Reshaping a helical minibinder against a bacterial tyrosine phosphatase

A phenylalanine at the very start of the chain marked one side of the binding site on the target, a protein-tyrosine-phosphatase from Gammaproteobacteria. No laboratory measurement enters this account, in which every structure and outcome was computed.

Target sequence: MFQHLLVVCTGNICRSPVGEAMLKASLPGRHVESAGLGALVGHGVEPTARELAEAEGLDVEAHQARQITQEMLQSADLILVMSEGQRRAIGEMAPAALGKTMLIGRWLDGGKGLEIPDPYRKSPEAFEHVHRMLKEAAASWAAKI

Starting binder, 76 residues: MSKKEIKKALAELEIYSYNLKDVLKYAKKDKDAKKELKKIIKYLDSLIDELLKNGVKEARKYYKKLKKIFKELEKQ

Co-folded model of the target and the binder:
């Protein structure tokens, strides 16, 4: 069953913690976590991403970025990544986890799937775009599972 | 099976089936990936059987793919 979700991006500050919060809100009773493939360990959510999340009532204040581990990959029922490159990286580091690894944007673009671009060090407009994509992606997964 | 259970089972079939070929590639080189693929195959086989018993014909399309993957796995 899809009780334990792990949301993955690179730094664990712009995309995956926001995706985590959105999935928690949409799937009450599920265990949702996030981690980074190259995490800025101990950092909170990036300030622009945090403002957008807080404007919608999402609580991301307690987030501390953390590096993905084999134990996290093993314990998750579903692993949600931002890009095909991240999916491949999961397959290389933990081949046993590949079967439960999907794009968070899998159901976007009429079911064709979309990658979620990295807004880090980009404009506020890039962060707004990513925020809207994550919101749609989280809703699509909540409907699916 | 309830409507909720059918929905969840179809989602699991779709998710794991999406990745089967890639998992098989690693299963040929990695013992842990091979163990996981065997578990996935057994689980999906039981889901397909259960869905078919409940009249969910859509599950049938996954049988051929699963059979091929299992056959390739057993060659080792």
């Amino acid at each position: 069953m899809f009780q334990h979700l792990l949301v993955v991006c690179t730094g664990n500050i712009c995309r995956s913690p926001v995706g985590e919060a959105m999935l928690k809100a949409s799937l009450p009773g599920r265990h949702v976590e996030s981690a980074g493939l190259g995490a800025l360990v101990g950092h909170g959510v990036e300030p622009t991403a945090r403002e957008l999340a807080e404007a919608e009532g999402l609580d991301v204040e307690a987030h501390q970025a953390r590096q993905i581990t084999q134990e996290m990959l093993q314990s998750a029922d579903l692993i949600l990544v931002m890009s095909e490159g991240q999916r491949r990286a999961i397959g290389e580091m933990a081949p046993a986890a590949l079967g439960k690894t999907m794009l968070i944007g899998r159901w976007l673009d009429g079911g064709k799937g979309l990658e979620i671009p990295d807004p880090y060090r980009k404009s506020p407009e890039a962060f707004e775009h990513v925020h809207r994509m994550l919101k749609e992606a989280a809703a699509s997964w909540a409907a699916k599972i | 099976m309830s409507k909720k259970e059918i929905k969840k089972a179809l989602a699991e079939l779709e998710i794991y089936s999406y990745n089967l070929k890639d998992v098989l590639k690693y299963a040929k080189k990695d013992k842990d990936a091979k163990k996981e693929l065997k578990k996935i195959i057994k689980y999906l086989d039981s889901l397909i059987d259960e869905l078919l018993k409940n009249g969910v014909k859509e599950a049938r399309k996954y049988y051929k793919k699963l059979k091929k993957i299992f056959k390739e796995l057993e060659k080792q």

That phenylalanine, the target's Phe2, formed a nonpolar patch with Leu78, Met102 and Trp141. The site continued across the target's Gly99–Lys100 loop to helical residues from Arg87 to Leu98. The binder laid its first helix along this surface, with its second helix touching the edge. Every swap below was made in the binder, starting from the best design so far.

Design 1 combined E12M and E14D. Glu12 had rested on the target's Phe2, while Glu14 lay against Trp107 and formed a salt bridge with Lys144. Predicted affinity was lower. Met12 still touched Phe2, and Asp14 kept the salt bridge but no longer reached Trp107. The shorter acid may have cost useful packing, though either swap could have been responsible.

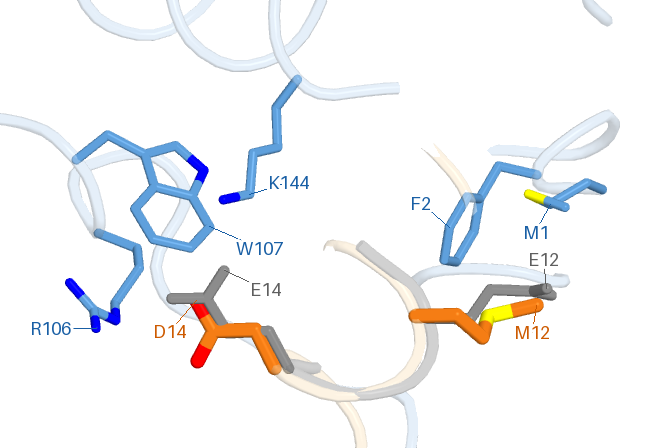
E14D and E12M near the target's Phe2, Trp107 and Lys144, with old side chains gray, new ones orange and target residues blue. These views use one predicted model apiece and draw its polar contacts as dashes; the text goes by what most predictions agree on, which may be fewer bonds.

Design 2 made the swap I40W in the second helix, where Ile40 had only grazed the target's Gly99. It was expected to be a weaker binder. Trp40 reached Gly99 and Lys100, but the binder's Tyr16 lost its packing on Gly99, and Asn19 its packing on Leu98. The bulky ring may have crowded its neighbors.

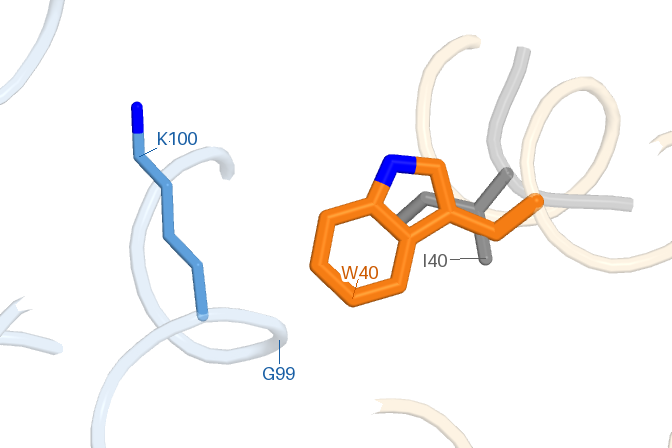
I40W beside the target's Gly99 and Lys100.

Design 3 tested K8R. Lys8 had touched the target's Met1 and sat near the similarly charged Arg30. Predicted affinity was essentially unchanged. Arg8 gave up the Met1 contact and left a positive charge beside Arg30, so any repulsion presumably remained.

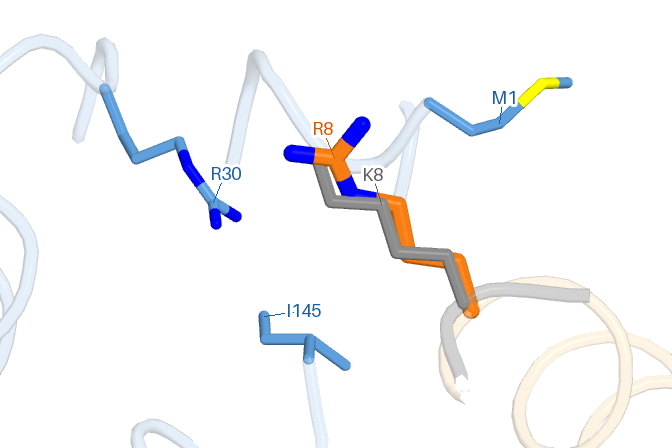
K8R with the target's Met1 and Arg30.

Design 4 brought together K7L, D22R and V23M. Lys7 had hydrogen-bonded to the backbone of the target's Ala143, Asp22 had paired with Arg87, and both Asp22 and Val23 had touched Leu98. The model found it about as likely to bind. Leu7 made no lasting contact, Arg22 paired with the target's Glu84 while lying against the like-charged Arg87, and Met23 spread over Ala96, Leu98 and Gly99. Gains and losses may have cancelled.

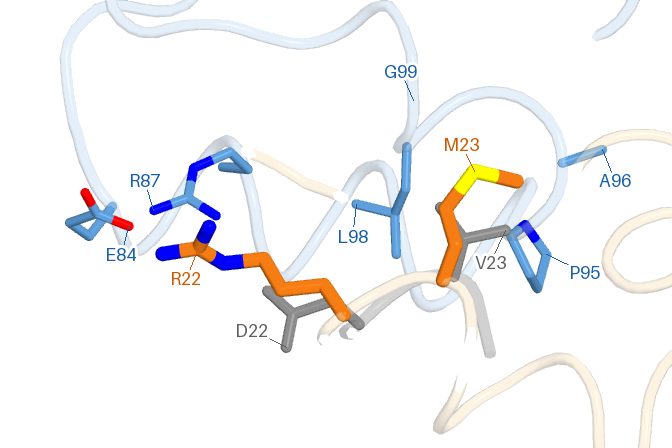
D22R and V23M near the target's Glu84, Arg87 and Leu98.

Design 5 paired Y16E with D32V. Tyr16 had lain on the target's Gly99 and Lys100, and Asp32 had just brushed Ala96. The result was a large predicted loss, and the binder could no longer be placed reliably. Removing an aromatic ring from the loop was a plausible cause, but neither swap was tested alone.

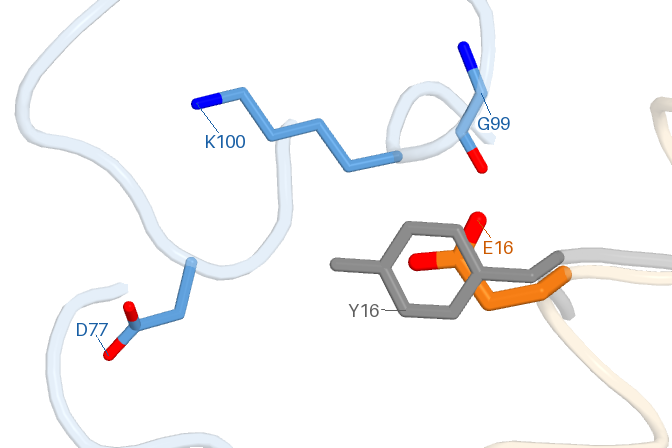
Y16E near the target's Asp77, Gly99 and Lys100.

Design 6 contained E12A, Y26F and A33K. Glu12 had touched the target's Phe2, Tyr26 had covered Gly91, Glu92, Pro95 and Leu98, and Ala33 had met Pro95. Together the swaps were expected to hurt. Ala12 and Lys33 kept the old partners, while Phe26, lacking the hydroxyl, lost Glu92. New contacts appeared elsewhere, including the binder's Ala11 on the target's Phe2, so the contacts gave no clear explanation.

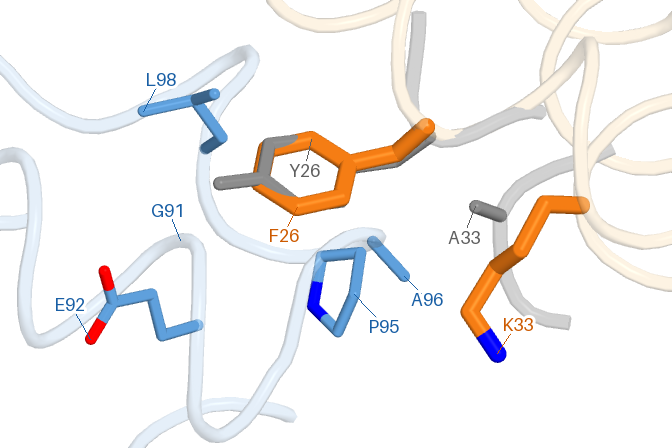
Y26F and A33K around the target's Glu92, Pro95 and Leu98.

Design 7 introduced V23Y, where valine had rested on the target's Leu98. By the model, it was less likely to bind. Tyr23 added a hydrogen bond to the Ala96 backbone and packed more widely, yet the binder's Tyr16, Asp22 and Glu36 each lost a contact. The rigid ring probably fitted poorly in a space that had accepted flexible methionine in design 4.

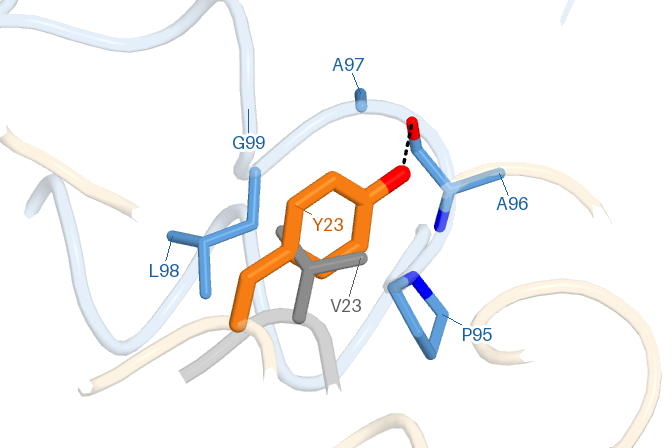
V23Y against the target's Ala96, Leu98 and Gly99.

Design 8 reversed a charge with E14R, replacing the glutamate that met the target's Trp107 and Lys144. Predicted affinity was far lower. Arg14 held neither partner. The likely reason was that a positive side chain could not pair with Lys144 and was pushed away from it.

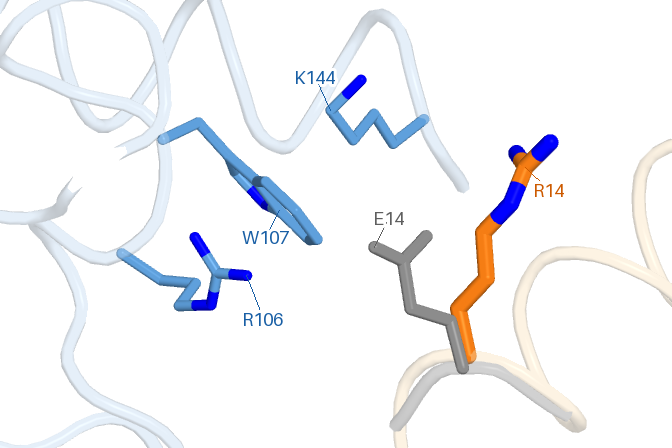
E14R near the target's Arg106, Trp107 and Lys144.

Design 9 joined E12V and Y26R. Glu12 had contacted the target's Phe2, and Tyr26 the patch around Pro95. There was no appreciable predicted change. Val12 stayed on Phe2, and Arg26 kept Gly91, Glu92 and Pro95 but not Leu98. Neither original side chain appeared essential.

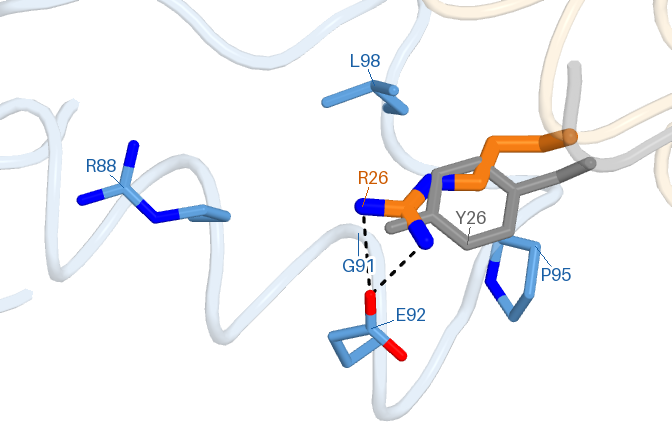
Y26R with the target's Gly91, Glu92, Pro95 and Leu98.

Design 10 made the single swap I15K. Ile15 had nestled among the target's Phe2, Leu78, Met102 and Trp141. This was expected to be a much weaker binder, and no dependable binding position emerged. Burying a charge among nonpolar side chains strips away its water without supplying a partner, which probably explained the loss.

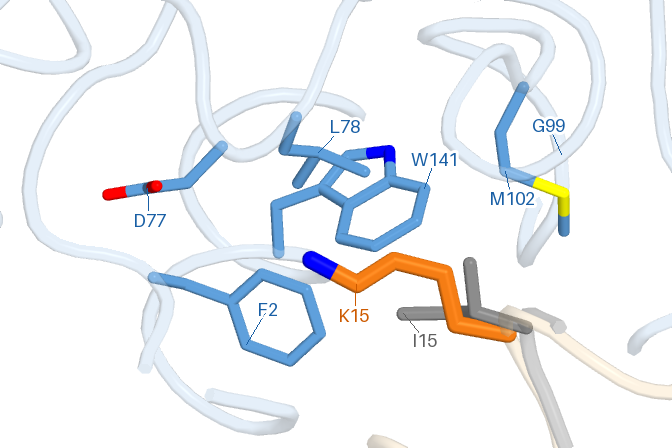
I15K, laid onto the earlier design's pose, among the target's Phe2, Leu78, Met102 and Trp141.

Design 11 tested N19L. Asn19 had hydrogen-bonded to the target's Arg87 and to the backbone of Leu98, Gly99 and Thr101. The swap was expected to hurt badly, and the modelled complex became uncertain. Leucine is close to asparagine in size but its side chain cannot form hydrogen bonds, so those polar target groups were probably left unsatisfied.

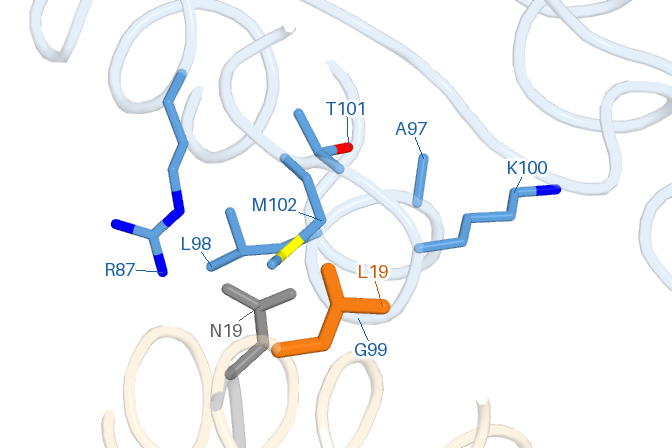
N19L, laid onto the earlier design's pose, beside the target's Arg87, Leu98, Gly99 and Thr101.

Design 12 combined D22E and Y26K. Asp22 had met the target's Arg87 and Leu98, and Tyr26 had spanned Gly91, Glu92, Pro95 and Leu98. Predicted affinity held level. Glu22 preserved the salt bridge but left Leu98, while Lys26 packed on Gly91, Pro95 and Leu98. Lysine's hydrocarbon stem apparently could stand in for much of the ring.

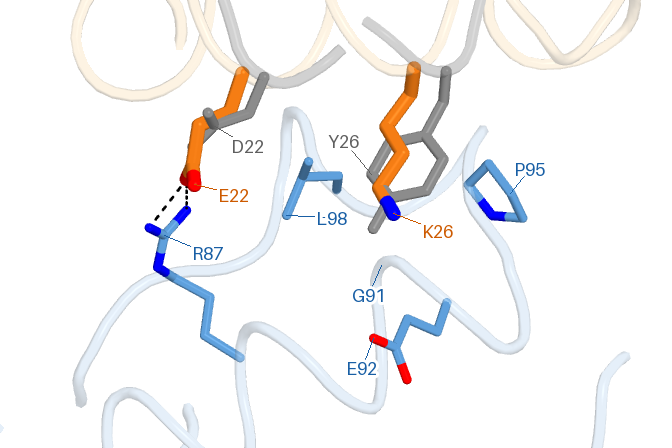
Y26K and D22E near the target's Arg87, Pro95 and Leu98.

Design 13 coupled K7H with Y26K. Lys7 had bonded to the backbone of the target's Ala143, and Tyr26 had occupied the Pro95 patch. It was more likely to bind, by the model, and became the best design so far. His7 hydrogen-bonded to the backbone of both Ala143 and Lys144, and this time Lys26 formed a salt bridge with Glu92. Either new interaction might have contributed, and both swaps were carried forward.

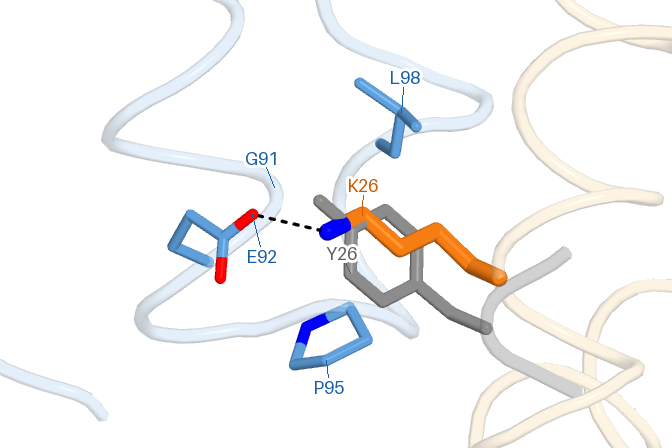
Y26K with the target's Glu92, Pro95 and Leu98.

Design 14 added E36W in the second helix, where Glu36 had touched the target's Ala96. This was a predicted gain, and the swap was kept. Trp36 settled on Gly99, while the binder's Tyr16 regained a contact with Lys100 and bonded to the backbone of the target's Asp77. The binder's Asn19 and Lys26 each lost a contact. Glycine leaves its backbone exposed, and a flat ring could plausibly cover it better from position 36 than from position 40.

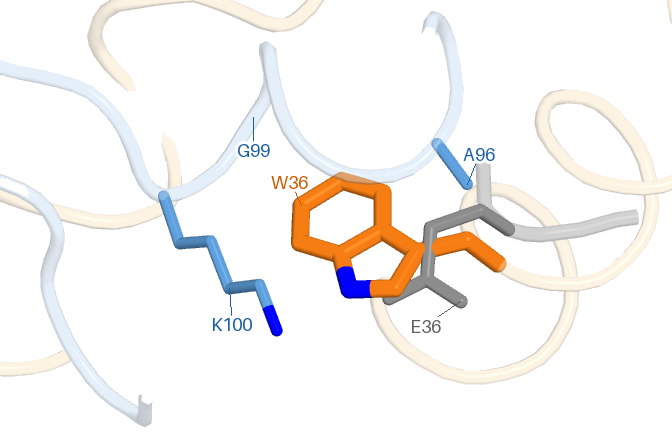
E36W near the target's Ala96, Gly99 and Lys100.

Design 15 tried K26A. Lys26 had paired with the target's Glu92 and lain across Pro95 and Leu98. The design was expected to bind about equally well. Ala26 had no salt bridge and only skimmed Pro95 and Leu98, which suggested that the lysine's contacts were worth little here. Lys26 nonetheless stayed in the best design so far.

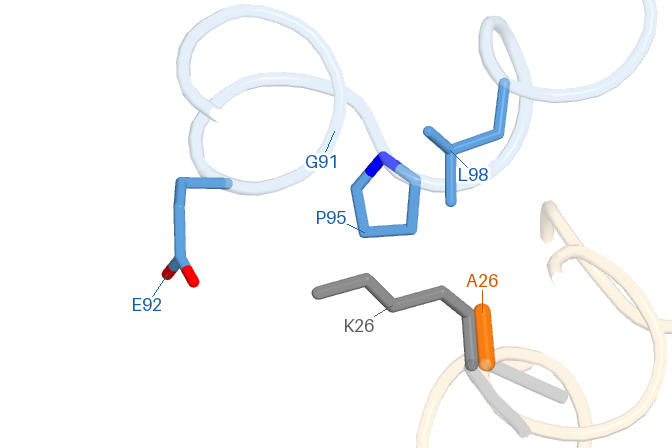
K26A beside the target's Glu92, Pro95 and Leu98.

Design 16 carried I15K, V23E and K26F. Ile15 had packed against the target's Phe2 and Trp141, Val23 against Leu98, and Lys26 against Pro95 and Leu98 while pairing with Glu92. Predicted affinity fell sharply, with no trustworthy placement of the binder. I15K had done the same alone, so it was probably sufficient, and little could be learned about the other swaps.

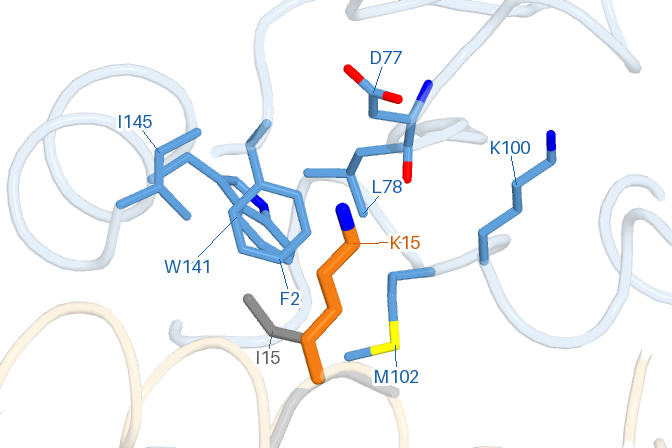
I15K, laid onto the earlier design's pose, near the target's Phe2, Leu78 and Trp141.

Design 17 paired E14R with Y43Q. Glu14 had engaged the target's Trp107 and Lys144, and Tyr43 had touched Met1. A weaker binder was expected. Neither new side chain held a stable contact, and the binder's Ala11 came off Lys144. The charge reversal likely mattered again, though the drop was smaller than in design 8.

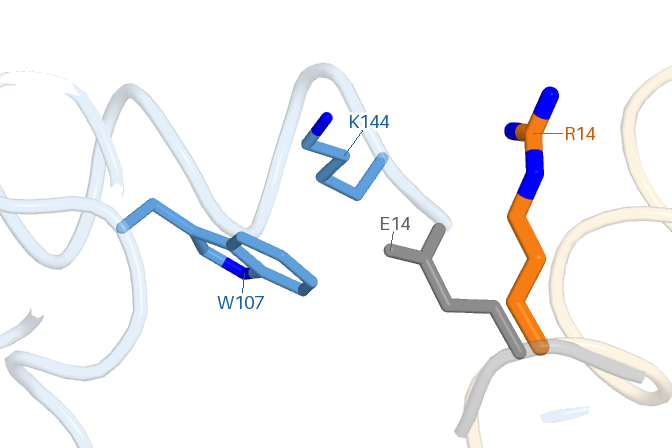
E14R with the target's Trp107 and Lys144.

Design 18 combined E12A, Y18E and S46G. Glu12 had touched the target's Met1 and Phe2, Tyr18 had lain on Met102 and Arg106, and Ser46 had no regular partner. Predicted affinity was higher, and all three swaps were carried forward. Ala12 and Glu18 retained the old packing, Glu18 added a salt bridge with Arg106, and Gly46 stayed clear of the target. The new charge pair was an attractive explanation, but no design isolated it.

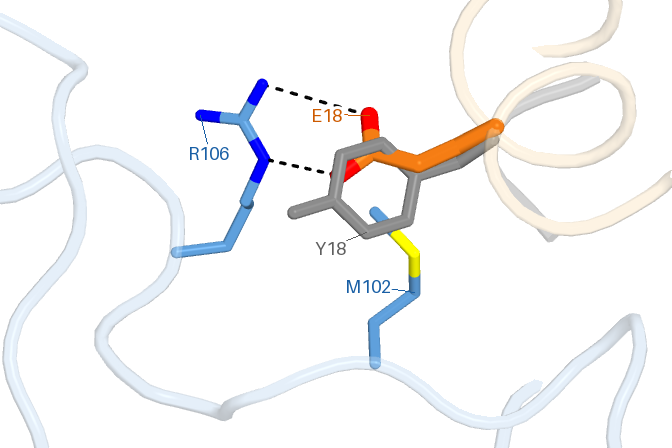
Y18E against the target's Met102 and Arg106.

Design 19 tested K8Q and D45I. Lys8 had rested on the target's Met1 near Arg30, and Asp45 had made no consistent contact. The model showed neither gain nor loss, and the swaps were not kept. Gln8 bonded to the backbone of the target's Ile145, and Ile45 remained out of contact. The binder's Ile15 picked up Met102, while Asn19 lost its bond to Arg87. Removing the like charge near Arg30 thus brought no evident net benefit.

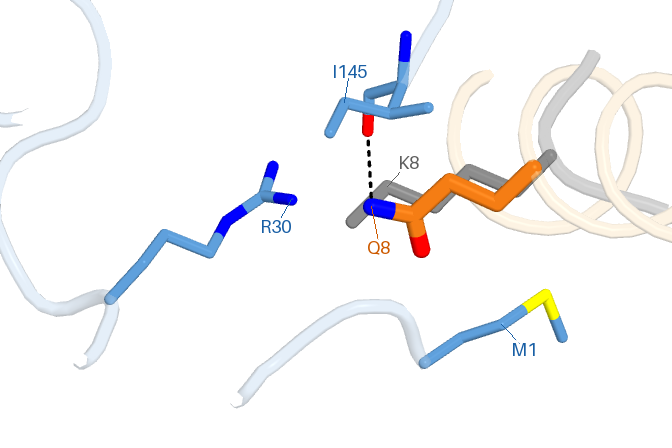
K8Q near the target's Met1, Arg30 and Ile145.

The best design overall was design 18, carrying K7H, E12A, Y18E, Y26K, E36W and S46G. It was expected to be a much stronger binder than the starting design, and its interface was modelled with confidence.

Final sequence: MSKKEIHKALAALEIYSENLKDVLKKAKKDKDAKKWLKKIIKYLDGLIDELLKNGVKEARKYYKKLKKIFKELEKQ

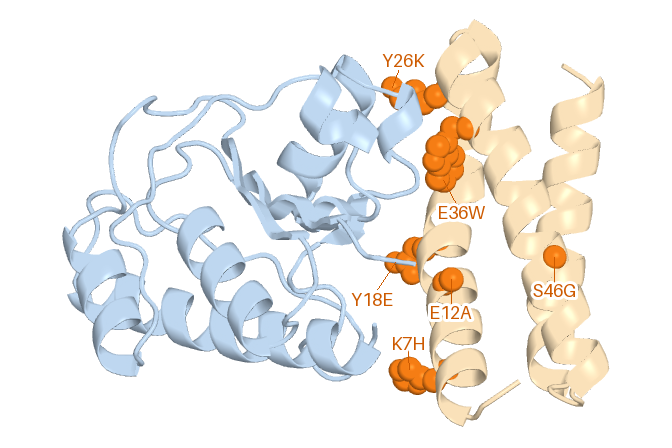
The final complex, with the target pale blue, the binder pale orange and side chains that differ from the start as orange spheres.

The predictions favored a binder built on three positions of its first helix: a nonpolar side chain at 15 against the target's Phe2 and Trp141, a hydrogen-bonding asparagine at 19 for Arg87 and the backbone from Leu98 to Thr101, and a glutamate at 14 reaching Trp107 and Lys144. They also favored tryptophan at 36 over the target's Gly99. With less certainty, because these positions changed only alongside others, they supported tyrosine at 16, histidine at 7 and an acid at 18 facing the target's Arg106. Binder positions 8, 12 and 26 appeared tolerant.

The swaps to avoid, by the model, were those that put a positive charge at 14 or 15, removed the polar group at 19, or placed a large ring at 23 or 40, where extra contacts came at the expense of neighboring ones.